Nanobody designs against a bacterial DUF5615 domain-containing protein

The nanobody covers a patch of the bacterial DUF5615 domain-containing protein formed by a loop and the helices on either side of it. The loop offers glutamines, exposed backbone and an isoleucine-proline pair, while the helix after it presents acidic side chains, a tyrosine and a valine. Every structure here is a model, and every gain, loss or lack of change in binding is a computed estimate rather than a measurement.

Target sequence: MASFYANENFPLQVVEHLRALGHDVLTSHDAGQANQAIPDEEVLDYATNVGRIVVTLNRRDFILLHRRHPNHAGIVVCTVDADFSGQAQRVRDAVCAVEGMRSQLVRVNRPS

Starting nanobody: EVQLVESGGGLVQAGGSLRLSCVASGITVSGRWMAWYRQPPGNERDWVATIGRRYINYADSVKGRFTVSRDNAKNTLYLQMNSLEPEDTATYYCWDLQNLIWGQGTLVTVSS

Computed backbone of the complex, before any changes:
Amino acid sequence: MASFYANENFPLQVVEHLRALGHDVLTSHDAGQANQAIPDEEVLDYATNVGRIVVTLNRRDFILLHRRHPNHAGIVVCTVDADFSGQAQRVRDAVCAVEGMRSQLVRVNRPS
Amino acid sequence: EVQLVESGGGLVQAGGSLRLSCVASGITVSGRWMAWYRQPPGNERDWVATIGRRYINYADSVKGRFTVSRDNAKNTLYLQMNSLEPEDTATYYCWDLQNLIWGQGTLVTVSS
Repeated sequence: MASFYANENFPLQVVEHLRALGHDVLTSHDAGQANQAIPDEEVLDYATNVGRIVVTLNRRDFILLHRRHPNHAGIVVCTVDADFSGQAQRVRDAVCAVEGMRSQLVRVNRPS
Repeated sequence: EVQLVESGGGLVQAGGSLRLSCVASGITVSGRWMAWYRQPPGNERDWVATIGRRYINYADSVKGRFTVSRDNAKNTLYLQMNSLEPEDTATYYCWDLQNLIWGQGTLVTVSS
């Protein structure tokens, strides 16, 4: 099972579903980083230092960060999706489809 | 086995200064994501400052008056508090953001 860091704007409902699937998810609130306006580069640095995959809705900025700083523990970029259970399952499936998330960025899109 | 021990609290007059220390064992403070929090009497814990590998930020209420720093040789995190006000009265806690471990706290009382 994978370990995640959910940045501040990631939906708590998806976090709860990921936890129900057996994943270890640390939120920005759990880490004492909520409401600090931490730059995305520092979010990635923190997650890397604690060995966690970033899960985020902030696709553009994290795709650019991946290109500039590829040595990280993994990034999952999601689109907004009201199907929280389905999004959690697709995150699980995307991570499981990769042989290790180190230095990888995977995309999880809402089904049409 | 990870321990954080705060010290340096005490009674100080408004306008005065104190330096708090957080001595760590079981971890190395150099480059580590750590924070200071405080708990005013009868209130919840409030964020004060965060220090990461290359990141430092402060709560608005203390910005310009408080400075976080490290002494790697002593494995110690510091909080320099200047221009103290009665509203700064609290128990101050050191927090290891990587293991999510709190220290025991040190009481600061600022008299008018």

Residues are numbered sequentially along each chain, not by an antibody scheme. At the start, the binder's framework residues Y37 and W47 and its CDR2 residues T50 and N57 meet the target loop at G32 and Q36. Binder R53 and R54 form salt bridges with the acidic helix, CDR1 lies against that same helix, and CDR3 reaches target Y46 and V50. Each design applies swaps to the baseline, the best binder so far, and is compared with it.

Design 1. Y55H/W95N changes two binder aromatics: Y55 in CDR2, which rests on target I38, P39 and E42, and W95 in CDR3, which only grazes target D30 and A31. The pair is predicted to impair binding severely and is dropped. No reliable pose emerges, so there are no new contacts to read. Both replacements are smaller and more polar, which may cost buried surface, but their effects cannot be separated.

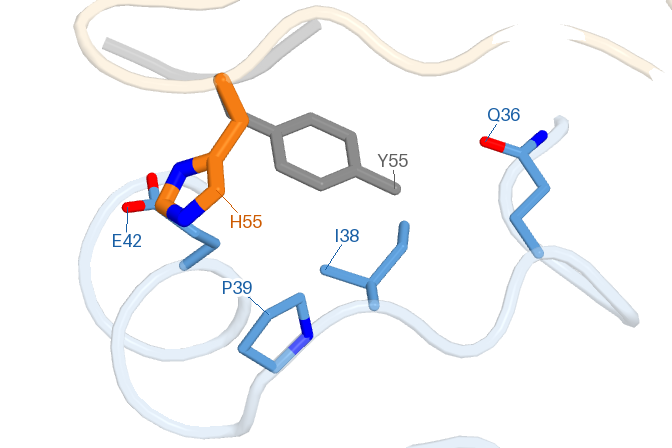
Y55H overlaid on the baseline pose near target I38, P39 and E42, with the old side chain in gray, the new one in orange and target residues in blue. Throughout, dashed lines are the polar contacts of just the one model drawn; a bond that most other predictions lack is treated as absent in the text.

Design 2. Y55W/Q98I replaces the binder tyrosine lying on target I38, P39 and E42, along with a CDR3 glutamine that leans on target V50. This is predicted to improve binding greatly, and both swaps enter the baseline. W55 keeps the same three partners, while I98 touches target N49 as well as V50. The broader indole probably covers the isoleucine-proline surface more fully, and isoleucine is a natural neighbor for valine. Either swap could supply most of the gain.

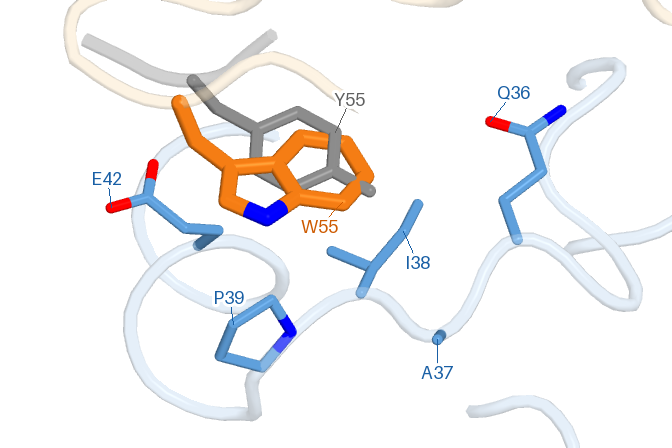
Y55W beside target I38, P39 and E42.

Design 3. R53S/I98L alters binder R53 in CDR2, salt-bridged to target D45, and I98, which sits against target N49 and V50. The combination is expected to hurt, so the baseline stands. S53 still reaches D45, through a neutral hydrogen bond, and L98 keeps V50 but loses N49. The lost charge pairing or the different branching of leucine could be responsible.

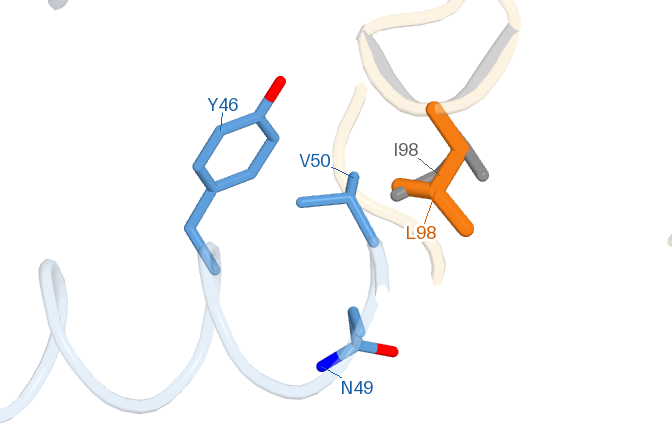
I98L with target Y46, N49 and V50.

Design 4. L100V shortens a CDR3 residue that only brushes target L26, A31 and Y46. The swap is predicted to impair binding and is not kept. V100 makes just a glancing contact with target D30, and binder L97 no longer rests on target Q33. That indirect loss suggests that leucine helps position CDR3, even though it contributes little contact itself.

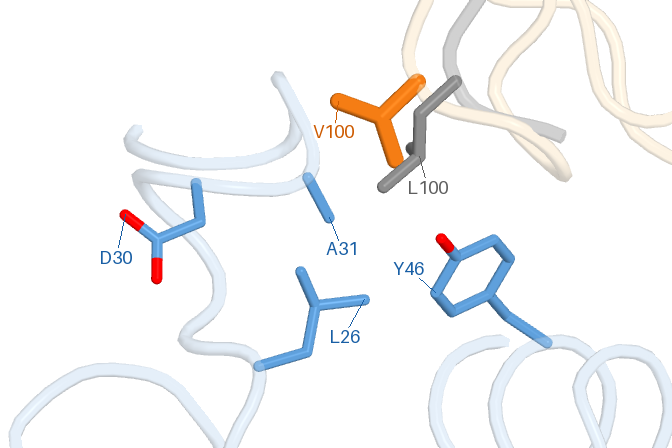
L100V near target L26, D30, A31 and Y46.

Design 5. W33R/W55N exchanges two binder tryptophans. W33 in CDR1 lies on target E42 and Y46 and hydrogen-bonds to D45, while W55 covers target I38, P39 and E42. Together the swaps are expected to hurt badly, and neither is retained. The model finds no dependable placement for the binder. Arginine might seem suited to an acidic helix, but any charge attraction apparently cannot make up for removing two large rings.

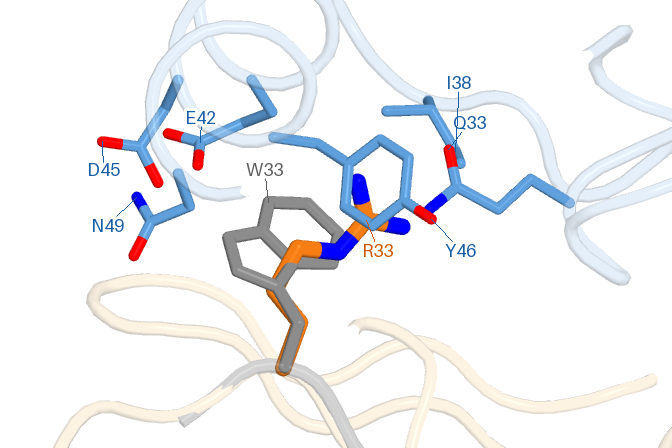
W33R overlaid on the baseline pose near target E42, D45 and Y46.

Design 6. W33F/L100M again changes the binder tryptophan that engages target E42, D45 and Y46, this time with the leucine that skims target L26, A31 and Y46. Binding is predicted to be strongly impaired, leaving the baseline unchanged. F33 lies against D45 and Y46 but loses the E42 contact and, having no ring NH, the hydrogen bond. M100 settles on target L26, and the backbones of binder R53 and R54 gain hydrogen bonds to E42. These additions evidently fall short. The missing indole is a plausible cause, though methionine may contribute.

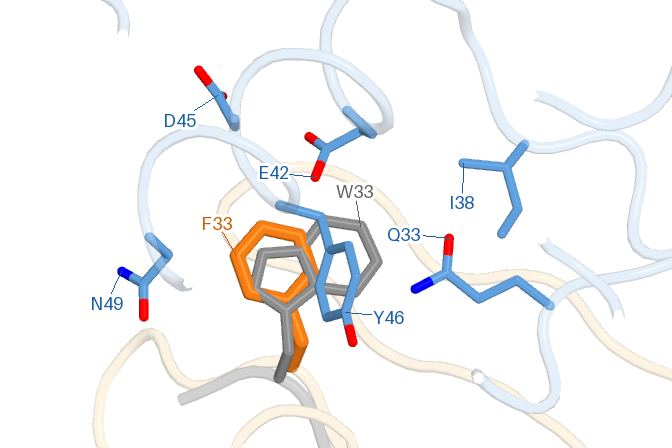
W33F among target E42, D45 and Y46.

Design 7. N57W puts a bulky ring in place of the CDR2 asparagine that hydrogen-bonds to the backbone of target Q36. This single swap is expected to hurt a great deal and is discarded. W57 lands on target I38, P39 and E42, and binder W55 loses its hold on I38 and P39. The two tryptophans seem to compete for one surface, so the binder gives up a hydrogen bond for packing it already had.

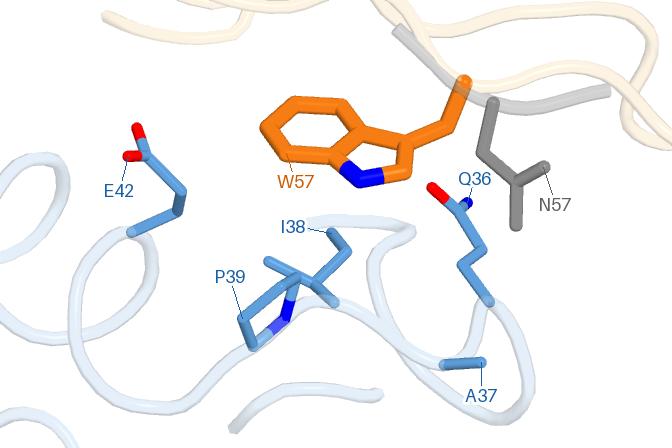
N57W with target Q36, I38, P39 and E42.

Design 8. R54K/N57S makes two conservative changes in CDR2. Binder R54, salt-bridged in the starting model, has only a faint contact with target E42 in the baseline, and N57 bonds to the backbone of target Q36. The prediction is that the pair impairs binding sharply, so it is set aside. The complex cannot be modelled with confidence. Serine may be too short to reach the backbone, which would agree with design 7 in favoring asparagine, but a cost from lysine cannot be excluded.

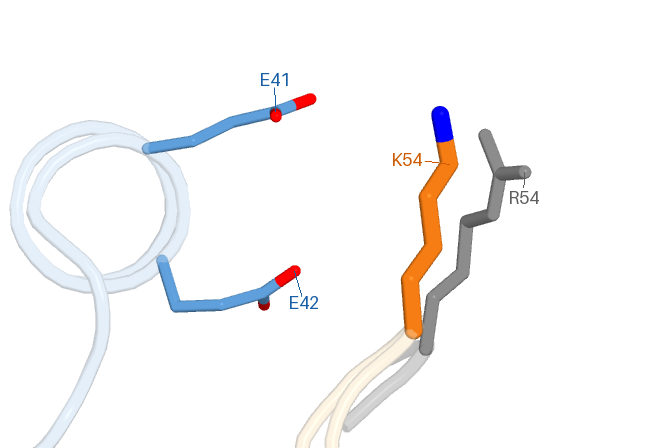
R54K near target E41 and E42.

Design 9. L97Y/L100I modifies two CDR3 leucines. Binder L97 lies against target Q33 and Y46 and bonds to Y46 through its own backbone, while L100 lightly touches target L26, A31 and Y46. The swaps are expected to hurt considerably and are not carried forward. Y97 keeps the old contacts, spreads onto target A31 and G32, and hydrogen-bonds to Q36 and the G32 backbone. Binder W33 and W55 also pick up target I38 and A37, respectively, while I100 just grazes Y46. This richer set of contacts does not explain the loss. One possibility is that isoleucine, which is beta-branched like the valine of design 4, fits poorly at 100.

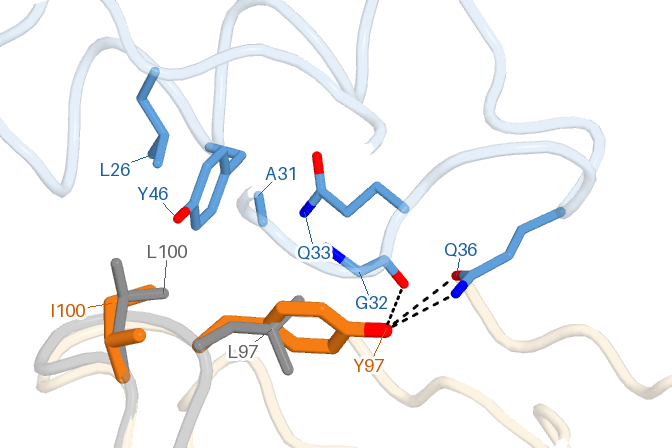
L97Y/L100I with target A31, G32, Q33, Q36 and Y46.

Design 10. W55G removes the binder side chain that covers target I38, P39 and E42. It is predicted to impair binding heavily, and W55 stays. No credible pose is found. As a lone swap, this is the most direct evidence that position 55 matters: glycine presumably leaves the hydrophobic patch uncovered and may also loosen CDR2.

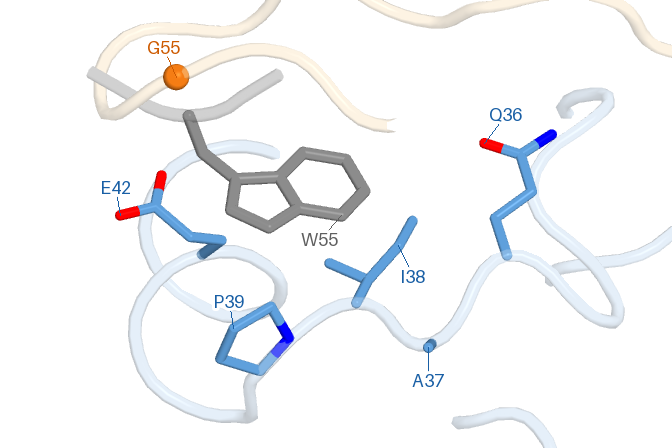
W55G overlaid on the baseline pose near target I38, P39 and E42.

Design 11. G52S/R53Y changes neighbors in CDR2, where binder G52 has no consistent target contact and R53 pairs with target D45. The swaps are expected to help, and both join the baseline. S52 hydrogen-bonds to target E42, whereas Y53 has no lasting partner on the target. Binder W33 gains contacts with target Q33 and I38, and binder L97 loses Q33. The serine hydroxyl and a better-seated W33 may account for the gain, although neither swap is tested alone. The salt bridge is dispensable in this setting, so its loss need not be what drives design 3.

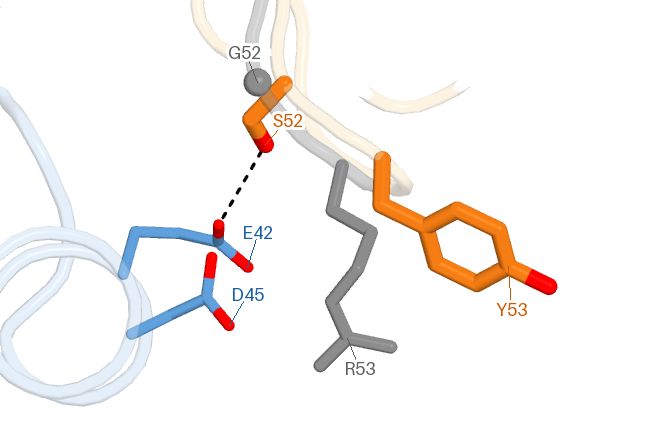
G52S/R53Y beside target E42 and D45.

Design 12. L97P replaces a CDR3 leucine whose one steady interaction is now a hydrogen bond from its backbone to target Y46. Proline is predicted to improve binding and becomes part of the baseline. P97 keeps that bond and also presses against Y46. Binder W95 gains a hydrogen bond to the backbone of target A31 while losing contact with G32, and binder L100 eases off A31. The compact ring probably fits well against the tyrosine and may hold CDR3 in a useful shape.

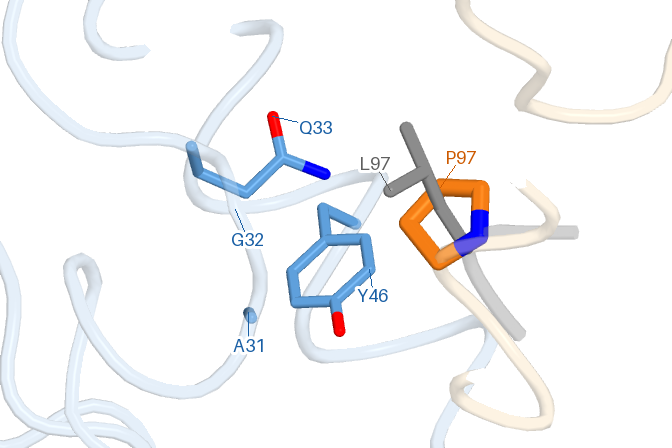
L97P with target A31, G32, Q33 and Y46.

Design 13. I98F enlarges the binder residue that now nestles against target Y46 and V50. The swap is expected to hurt markedly, so isoleucine remains. The model yields no trustworthy pose. A rigid phenyl ring may be too large for this spot, and design 3 is consistent with shape mattering here as well as hydrophobicity.

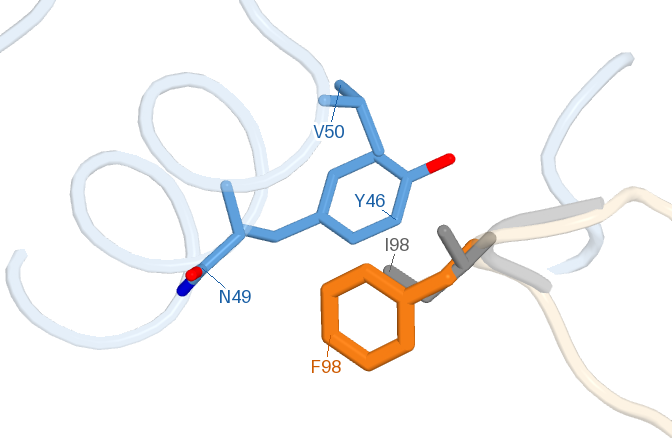
I98F near target Y46, N49 and V50.

Design 14. T50S/L100F changes binder T50 in CDR2, which hydrogen-bonds to target Q36, and L100, in loose contact with target L26, D30, A31 and Y46. Predicted binding is greatly impaired, and both swaps are dropped. The binder's placement becomes uncertain. Serine keeps the hydroxyl but lacks the methyl that may orient it, and phenylalanine could crowd CDR3. Either might explain the result.

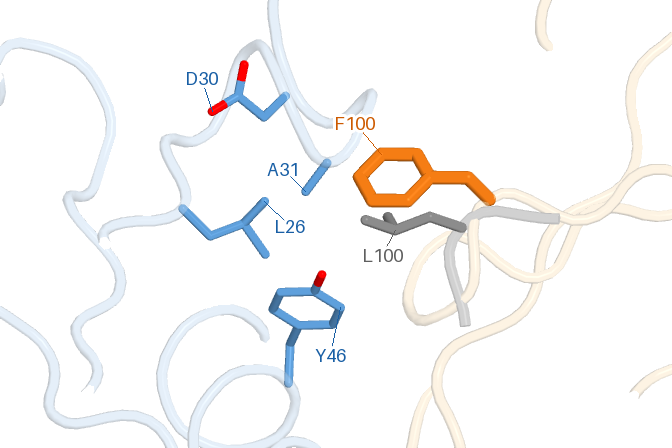
L100F near target L26, D30, A31 and Y46.

Design 15. S52P replaces the CDR2 serine that hydrogen-bonds to target E42. This is expected to hurt severely, and the baseline keeps serine. No convincing complex is obtained. Proline cannot donate a hydrogen bond, but neither could a side chain on the original glycine, which docks well. Distortion of the CDR2 backbone is therefore a likely additional cost.

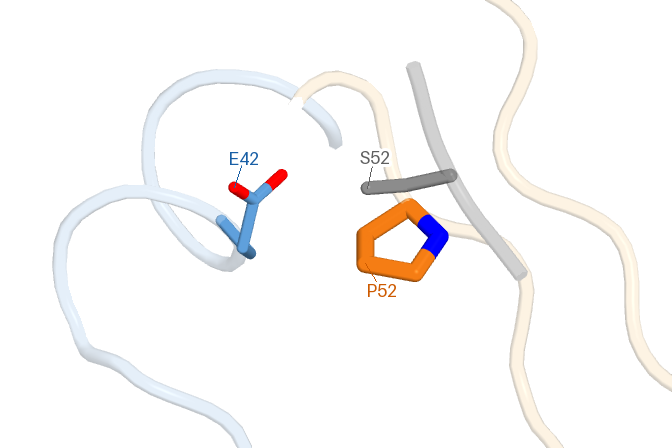
S52P beside target E42.

Design 16. W33V/W95N replaces binder W33, which spans target Q33, I38, E42 and Y46 and bonds to D45, and binder W95, which rests on target A31 and bonds to its backbone. The pair is predicted to impair binding drastically and is not adopted. Again no pose can be trusted. Both small side chains probably leave gaps where an indole provides packing and a hydrogen bond, though their shares of the loss are unknown.

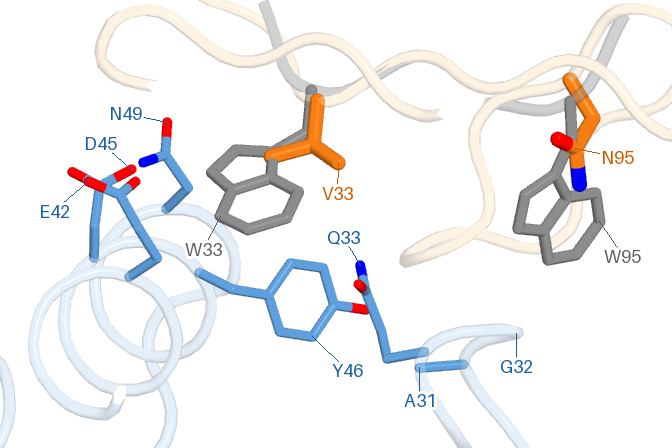
W33V/W95N overlaid on the baseline pose near target A31, E42, D45 and Y46.

The best binder overall is design 12, which carries G52S/R53Y/Y55W/L97P/Q98I relative to the start. It is predicted to bind far better than the starting nanobody, and its interface is modelled with confidence.

Final nanobody: EVQLVESGGGLVQAGGSLRLSCVASGITVSGRWMAWYRQPPGNERDWVATISYRWINYADSVKGRFTVSRDNAKNTLYLQMNSLEPEDTATYYCWDPINLIWGQGTLVTVSS

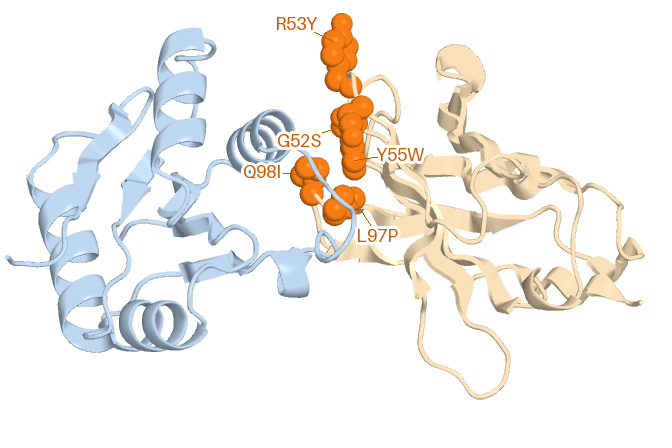
The whole final complex, with the target in pale blue, the binder in pale orange and side chains that differ from the start as orange spheres.

The predictions favor a binder that covers this patch with large aromatics and secures them with neutral hydrogen bonds. Binder W55 covers target I38 and P39, and binder W33 spans the loop and helix while bonding to D45. In CDR3, proline at 97 and isoleucine at 98 suit target Y46 and V50, and W95 meets target A31. The case for W33 and W95 rests on their contacts and on paired swaps only. Among the polar contacts, binder S52 serves target E42, while binder Y37, W47, T50 and N57 surround target Q36, with the two framework residues untested.

The models argue against stripping the ring from binder position 55, adding a competing tryptophan at 57, placing proline at 52 or phenylalanine at 98. Leucine is the safest choice at 100, since every design that replaces it fares worse, although only valine is tested alone. Despite the acidic helix, the best predicted interface does not rely on salt bridges, and a longer list of contacts is no assurance of better predicted binding.